# A nanobody against a Porphyromonas DUF190 protein

The starting design was a nanobody set against a DUF190 domain-containing protein from Porphyromonas. All structures and binding effects described here were computed; none was measured.

Target sequence: MYRVNVSLFIKAQEYQLLDKFLRTTLVPQLRGDEGVAQVDLLEVMAQAPVVEMAQPMDDMVLALLISLEQEQDVEHYLSEVLGERLELLGKTFGERVLYHVTPMRQIAL

Starting nanobody: EVQLVESGGGLVQAGGSLRLSCAASGSLFRLNPVGWYRQAPGKQRVVVASISPNGRTKYSNSVKGRFTISRDNAKNTVYLQMNSLKPEDTAVYYCWLGYHLGHQYWGQGTQVTVSS

Predicted starting complex, target first:
Amino acid sequence: MYRVNVSLFIKAQEYQLLDKFLRTTLVPQLRGDEGVAQVDLLEVMAQAPVVEMAQPMDDMVLALLISLEQEQDVEHYLSEVLGERLELLGKTFGERVLYHVTPMRQIAL
Amino acid sequence: EVQLVESGGGLVQAGGSLRLSCAASGSLFRLNPVGWYRQAPGKQRVVVASISPNGRTKYSNSVKGRFTISRDNAKNTVYLQMNSLKPEDTAVYYCWLGYHLGHQYWGQGTQVTVSS
């Protein structure tokens, strides 16, 4: 299992608009993408320091976790698919949302 | 792997301008914030400016109004336009690409020297 985490940073007052966009537009698109096994939305509980961020003014952090089953899908998804999905997010919210993308491999325990 | 290569540093007189460029390899550039740090002699590396994938910018107070960060995602390149340069802007300038989870990539740095 391979996971692509999209961290979303936003002011709490913008959350309702972001939540609506995620539920009606972005998440359905991600779930329809080839090779995507699962999409989860998580709120980060805000007690841990956010690792070095250039823009500390946001007060909510969400994790949009995209699961891919095969390693060969990860680079294609990053290079050909995810950018267009996040560009739509960026055009819709402008400077009100910040996002980071972190690809991860699940380590079996 | 991400590789970052800076260019555009040099010697300039106070009040002058320089434009720094940083070319990045790989797909993570356009998906993540990028920016510039600088390190003056004997000091720690400090943030100068950053820009998110969708254009959100942040500047240190010492450079606001004088420096402009921009990015060209099609070219995997970030720029720093530095105007009204002062001697205190003398430093090595580092291109930076960072993940939110603490992993960071740095360039080798480019020297900027501002003479009075």

Numbering runs sequentially along each chain, without an antibody scheme. The binder's three loops gathered around the target strand spanning Leu98 to Pro103. CDR1 bridged that strand and a helix carrying Leu78, CDR2 lay near target Gly90 and Tyr99, and CDR3 reached across the sheet to Ser7 and Phe9.

## CDR3 and the sheet

In round 1, the binder carrying Gly98Glu and Leu101Tyr was predicted to outperform the starting design. Binder Leu101 had rested on target Thr102, whereas tyrosine lay against Phe9, Pro49 and Val61 and hydrogen-bonded to Ser7, suiting a greasy patch with a polar rim. Binder Gly98 had only grazed target His100; glutamate packed against it and bonded to the backbone of target Glu52. Either replacement could have helped, and the pair became the current lead.

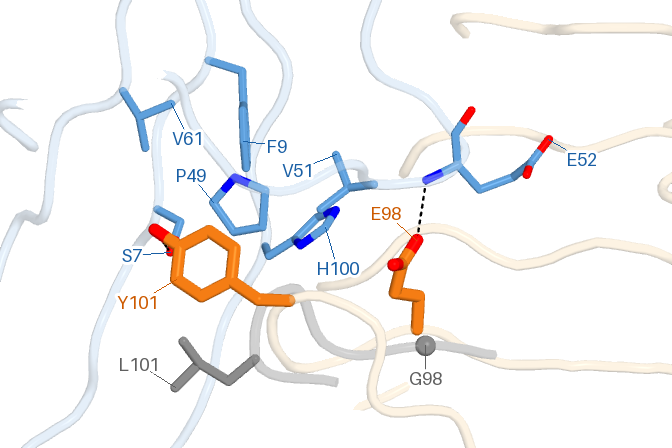
Leu101Tyr and Gly98Glu near target Ser7, Phe9, Pro49, Glu52 and His100, with old side chains gray, new ones orange and target residues blue. Here and below, any dashes link polar atoms that lie close in one sampled model; the description keeps to bonds found in a majority of the models.

## The loops along the helices and strand

With Ser27Lys and Ser52Arg in place in round 2, the binder was predicted to bind far worse than the current lead. Binder Ser27 had hydrogen-bonded to target Glu75, and Ser52 had sat loosely by target Met53 and Leu98. No reliable pose emerged, though long, charged chains may have fitted these spaces poorly.

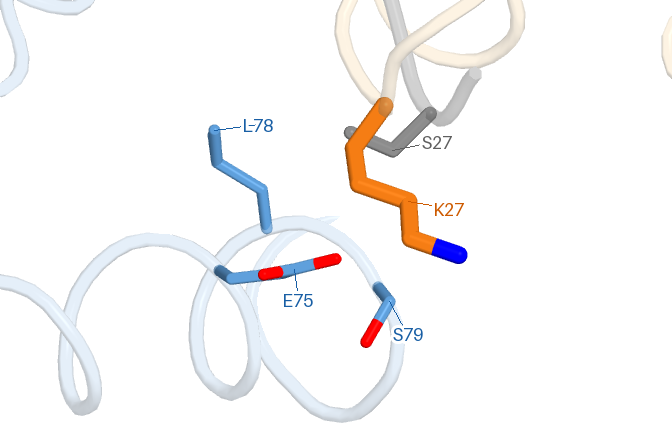
Ser27Lys beside target Glu75, Leu78 and Ser79.

In round 3, predicted affinity after Leu31Phe, Glu98Gly and Tyr101Leu stood far below that of the current lead. Binder Leu31 had nestled against target Leu78 and Val101. The variant could not be placed with confidence, and because it also undid both CDR3 replacements, it said little about phenylalanine itself.

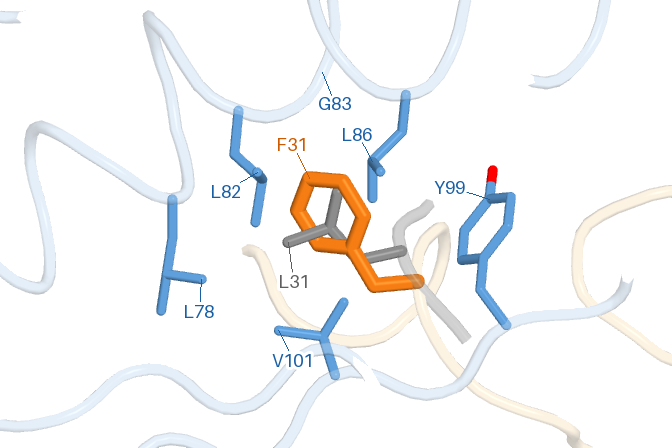
Leu31Phe among target Leu78, Leu82, Leu86 and Val101.

When Arg30Val and Tyr99Arg were applied in round 4, modelled binding weakened sharply, leaving no dependable pose. Binder Arg30 had merely brushed target Ser79, and binder Tyr99 had bonded to Thr102 through its backbone, which arginine could also do. These contacts did not explain the loss.

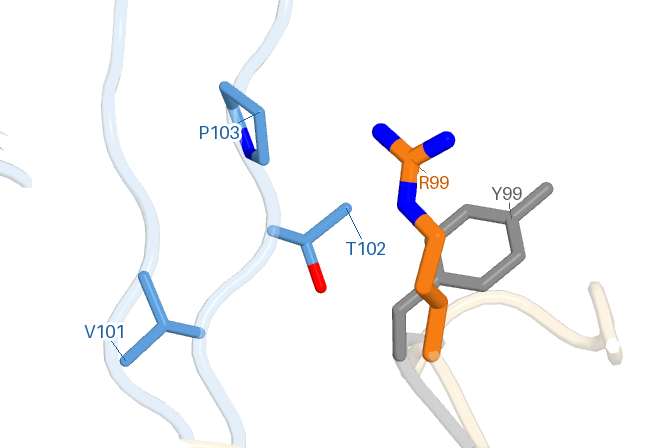
Tyr99Arg laid onto the earlier design's pose, near target Val101, Thr102 and Pro103.

Once Asn32Asp and Ser50Gln were made in round 5, the predicted interaction was badly undermined. Binder Asn32 had hydrogen-bonded to the backbone of target Val101, and Ser50 had touched Met53. Aspartate lacks asparagine's hydrogen-bond donor and glutamine needs more room than serine, but without a settled pose both explanations remained guesses.

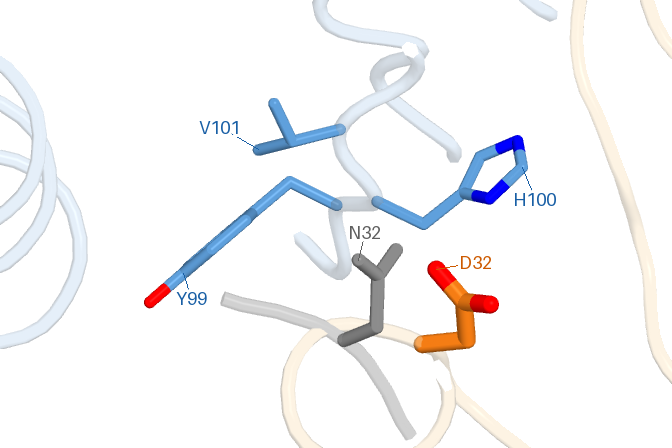
Asn32Asp beside target Tyr99, His100 and Val101.

In round 6, the Leu28Ala and Leu31Pro variant's predicted engagement faded steeply, and its placement was uncertain. The binder's two leucines had covered target Pro103, Leu78 and Val101. Shortening both probably removed hydrophobic cover, and proline may also have bent CDR1.

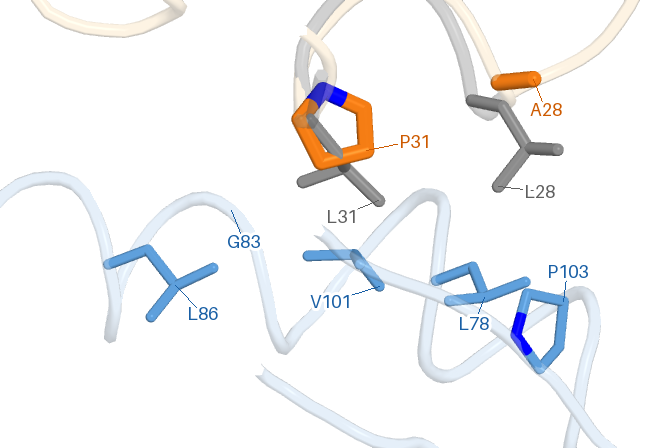
Leu31Pro and Leu28Ala laid onto the earlier design's pose, near target Leu78, Val101 and Pro103.

The binder of round 7, carrying Ser27Glu and Glu98His, underperformed the current lead in the prediction. Where binder Ser27 had bonded to target Glu75, glutamate brought a like and presumably repulsive charge. Histidine at 98 still packed on target His100 but dropped the bond to the Glu52 backbone, and binder Tyr101 lost its hold on target Ser7.

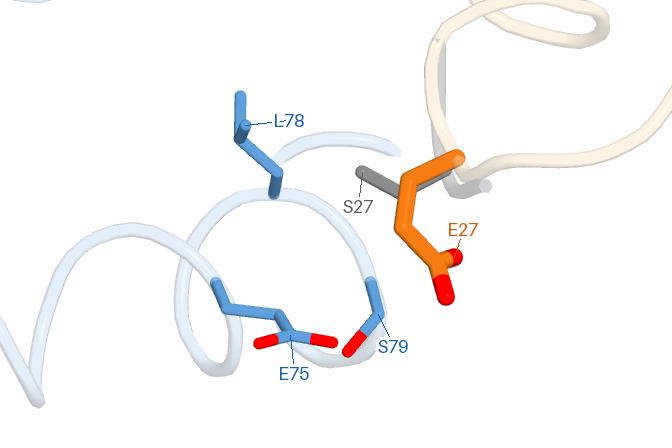
Ser27Glu beside target Glu75, Leu78 and Ser79.

## CDR2 and its neighbouring loops

With Arg56Ser and Lys58Ile in round 8, the binder was expected to bind far worse, and no trustworthy pose was found. Binder Arg56 had formed a salt bridge with target Asp58 and bonded to the backbones of Met53 and Glu95, while Lys58 had bonded to that of Glu52. Losing both long, positive chains plausibly loosened the grip on these acidic loops.

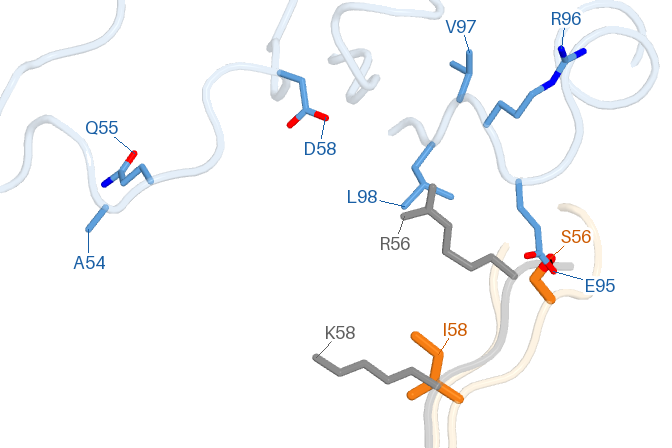
Arg56Ser and Lys58Ile near target Gln55, Asp58, Glu95 and Leu98.

In round 9, computed affinity after Ser52Tyr, Arg56Lys and Tyr101Ile stood about level with that of the current lead. The pose shifted, and binder Tyr52 gained packing on target Leu98. Lys56 lay on Glu95 and Leu98 without arginine's polar bonds, and Ile101 kept only Phe9 of tyrosine's partners. Gains may have offset losses, and the replacements were not kept.

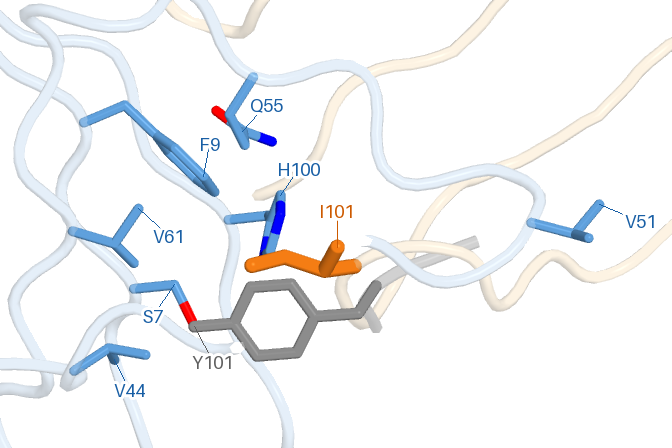
Tyr101Ile near target Ser7, Phe9, Val61 and His100.

When Leu31Phe, Pro53Phe and Gly102Phe were applied in round 10, predicted binding weakened greatly. Binder Leu31 had packed on target Leu78 and Val101, Pro53 had rested on target Tyr99, and Gly102 had skimmed Val51. Lacking a credible pose, the variant singled out no cause, although replacing a proline and a glycine risked reshaping two loops.

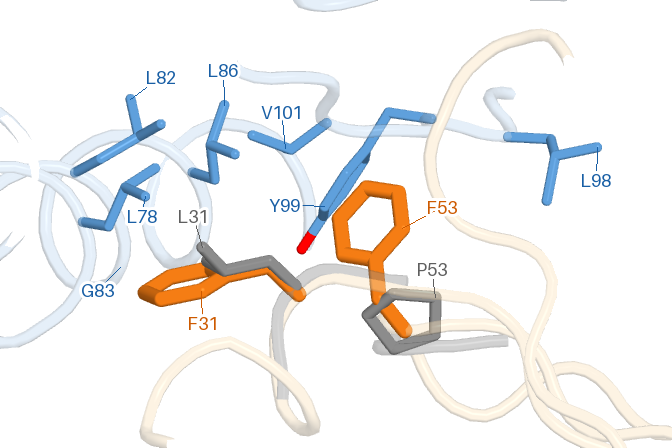
Leu31Phe and Pro53Phe laid onto the earlier design's pose, near target Leu78, Leu98, Tyr99 and Val101.

Once Ser52Trp and Asn54Leu were made in round 11, the predicted interaction was strengthened. Where serine had hardly touched anything, binder Trp52 spread over target Val51, Ala54, Leu98 and Tyr99. Leu54 traded asparagine's bond to the backbone of target Gly94 for packing on Leu89, Gly90 and Tyr99. Burying more nonpolar surface was the likely benefit, and this variant became the current lead.

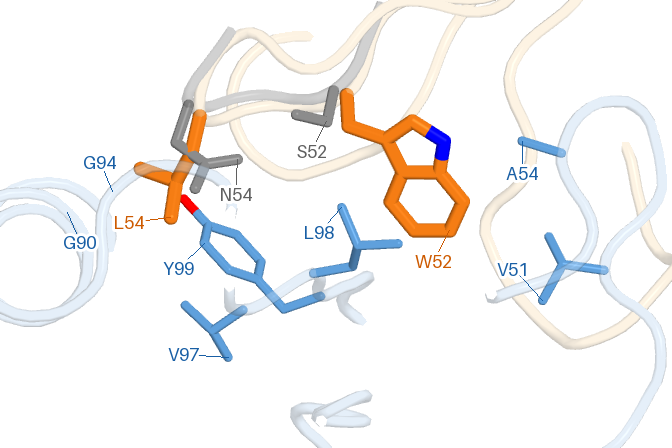
Asn54Leu and Ser52Trp near target Val51, Gly90, Gly94, Leu98 and Tyr99.

In round 12, the Leu31Ile and Arg56Leu variant's modelled engagement fell away sharply, with no convincing pose. Isoleucine branches closer to the backbone and may have fitted target Leu78 and Val101 less well than leucine. Leucine at 56 could not have supplied arginine's hydrogen bond to the backbone of target Glu95.

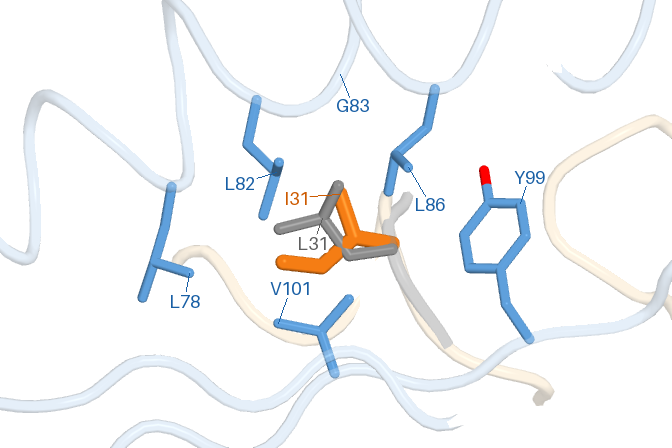
Leu31Ile among target Leu78, Leu82, Leu86 and Val101.

The binder of round 13, carrying Ser50Leu, Trp52Tyr and Trp96Leu, was predicted to underperform the current lead by a wide margin. Binder Leu50 touched target Met53 as serine had, but Leu96 lost tryptophan's contact with it, and Tyr52 retained only Leu98. Binder Glu98 and Tyr99 also lost hydrogen bonds, suggesting that the smaller side chains unsettled the wider interface.

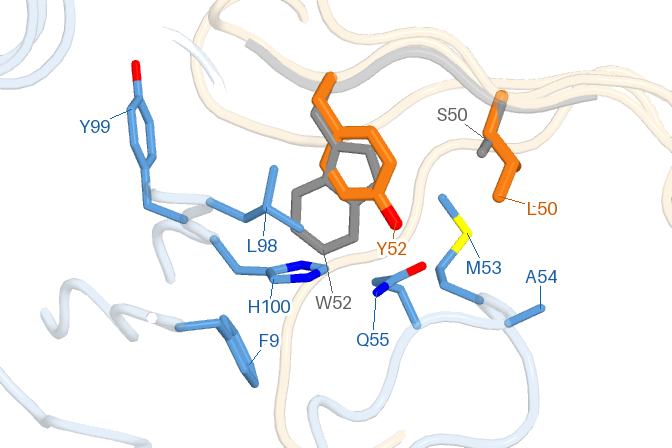
Trp52Tyr and Ser50Leu near target Met53, Ala54, Leu98 and Tyr99.

## The helix face and the flanking loops

With Arg30Lys, Leu31Phe and Gln104Ala in round 14, the binder was predicted to bind better than the current lead. Binder Phe31 kept leucine's contacts with target Leu78 and Val101 and extended to Leu82, Gly83 and Leu86, apparently filling the hydrophobic groove more fully. Lys30 stayed peripheral, Ala104 gave up glutamine's packing on target Glu52, and binder Trp52 gained a hydrogen bond to that glutamate.

Phenylalanine was the likeliest contributor, though never tested alone, and its earlier poor showings had come with different companions. All three replacements passed into the current lead.

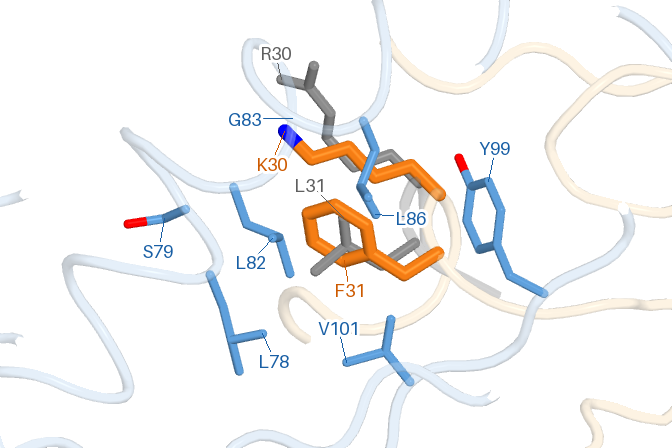
Leu31Phe and Arg30Lys near target Leu78, Ser79, Leu82, Leu86 and Val101.

In round 15, predicted affinity after Lys58Ser and His100Thr stood far below that of the current lead. Binder Thr100 still touched target Thr102 but lacked histidine's hydrogen bond, and Ser58 lost lysine's faint contact with Glu52 and Met53. Binder Val47, Ser50 and Trp52 also shed packing on that target loop, so the damage seemed to spread.

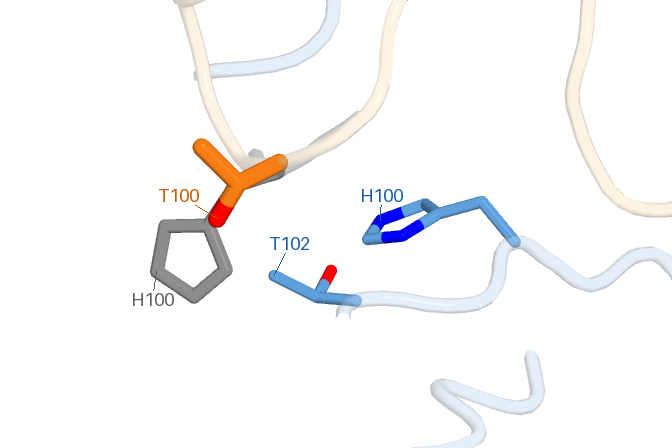
His100Thr beside target His100 and Thr102.

When Ser27Arg, Leu54Tyr and Arg56Met were applied in round 16, computed binding weakened greatly. Binder Arg27 left serine's contact with target Leu78 and formed a salt bridge with Glu75, while Met56 preserved arginine's packing on Glu95 and Leu98. Tyr54 kept Gly90 but lost target Gly94 and Tyr99, perhaps being too bulky there. The new charge pair evidently did not compensate.

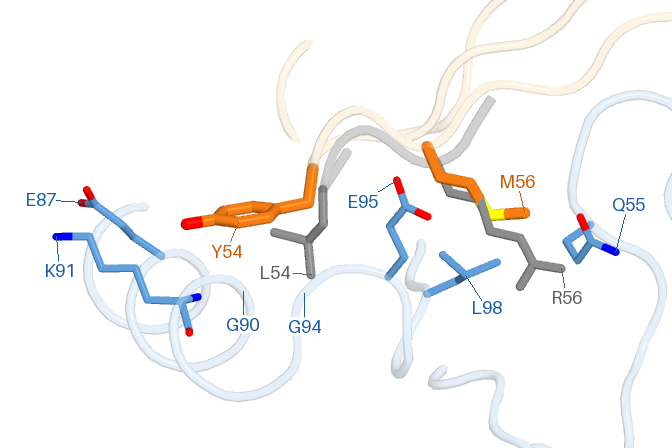
Leu54Tyr and Arg56Met near target Gly90, Gly94, Glu95 and Leu98.

Once Asn32Ile and Gly102Ser were made in round 17, the predicted interaction was severely undermined. Binder Ile32 lost asparagine's bond to the backbone of target Val101, and Ser102 lost glycine's backbone bond with target Pro49. The first bond probably needed an amide, and the second may have relied on glycine's flexibility.

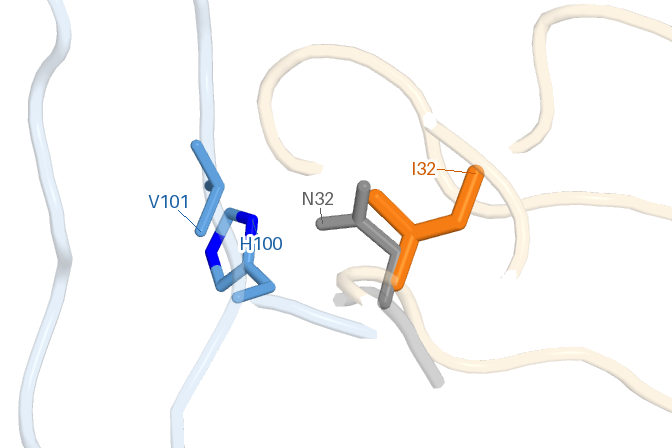
Asn32Ile beside target His100 and Val101.

## The whole interface

The best design overall came from round 14 and combined Arg30Lys, Leu31Phe, Ser52Trp, Asn54Leu, Gly98Glu, Leu101Tyr and Gln104Ala. It was predicted to bind far better than the start, with a confidently modelled interface.

Final nanobody: EVQLVESGGGLVQAGGSLRLSCAASGSLFKFNPVGWYRQAPGKQRVVVASIWPLGRTKYSNSVKGRFTISRDNAKNTVYLQMNSLKPEDTAVYYCWLEYHYGHAYWGQGTQVTVSS

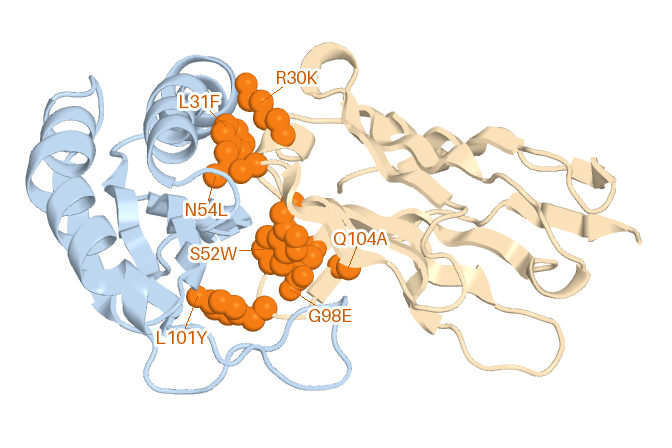
The final complex, with the target pale blue, the binder pale orange and side chains differing from the start as orange spheres.

The predictions favored large side chains on three hydrophobic patches: binder Phe31 between target Leu78, Leu86 and Val101, Trp52 over Val50, Leu98 and Tyr99, and Tyr101 against Phe9, Pro49 and Val61. Binder Leu28 and Leu54 extended that cover, with Pro53 and Trp96 in support. Polar anchors were favored too: binder Asn32 to the Val101 backbone, Glu98 to the Val51 backbone, His100 to Thr102, Tyr101 to Ser7, and Gly102 to Pro49.

Since replacements always came in groups, the cautions remained inferences. The predictions favored keeping serine at binder positions 27 and 50 and a positive chain at 56. They disfavored an acid near target Glu75, shrinking the hydrophobic anchors, a bulky ring at binder 53 or 54, and giving up hydrogen bonds to the target's backbone.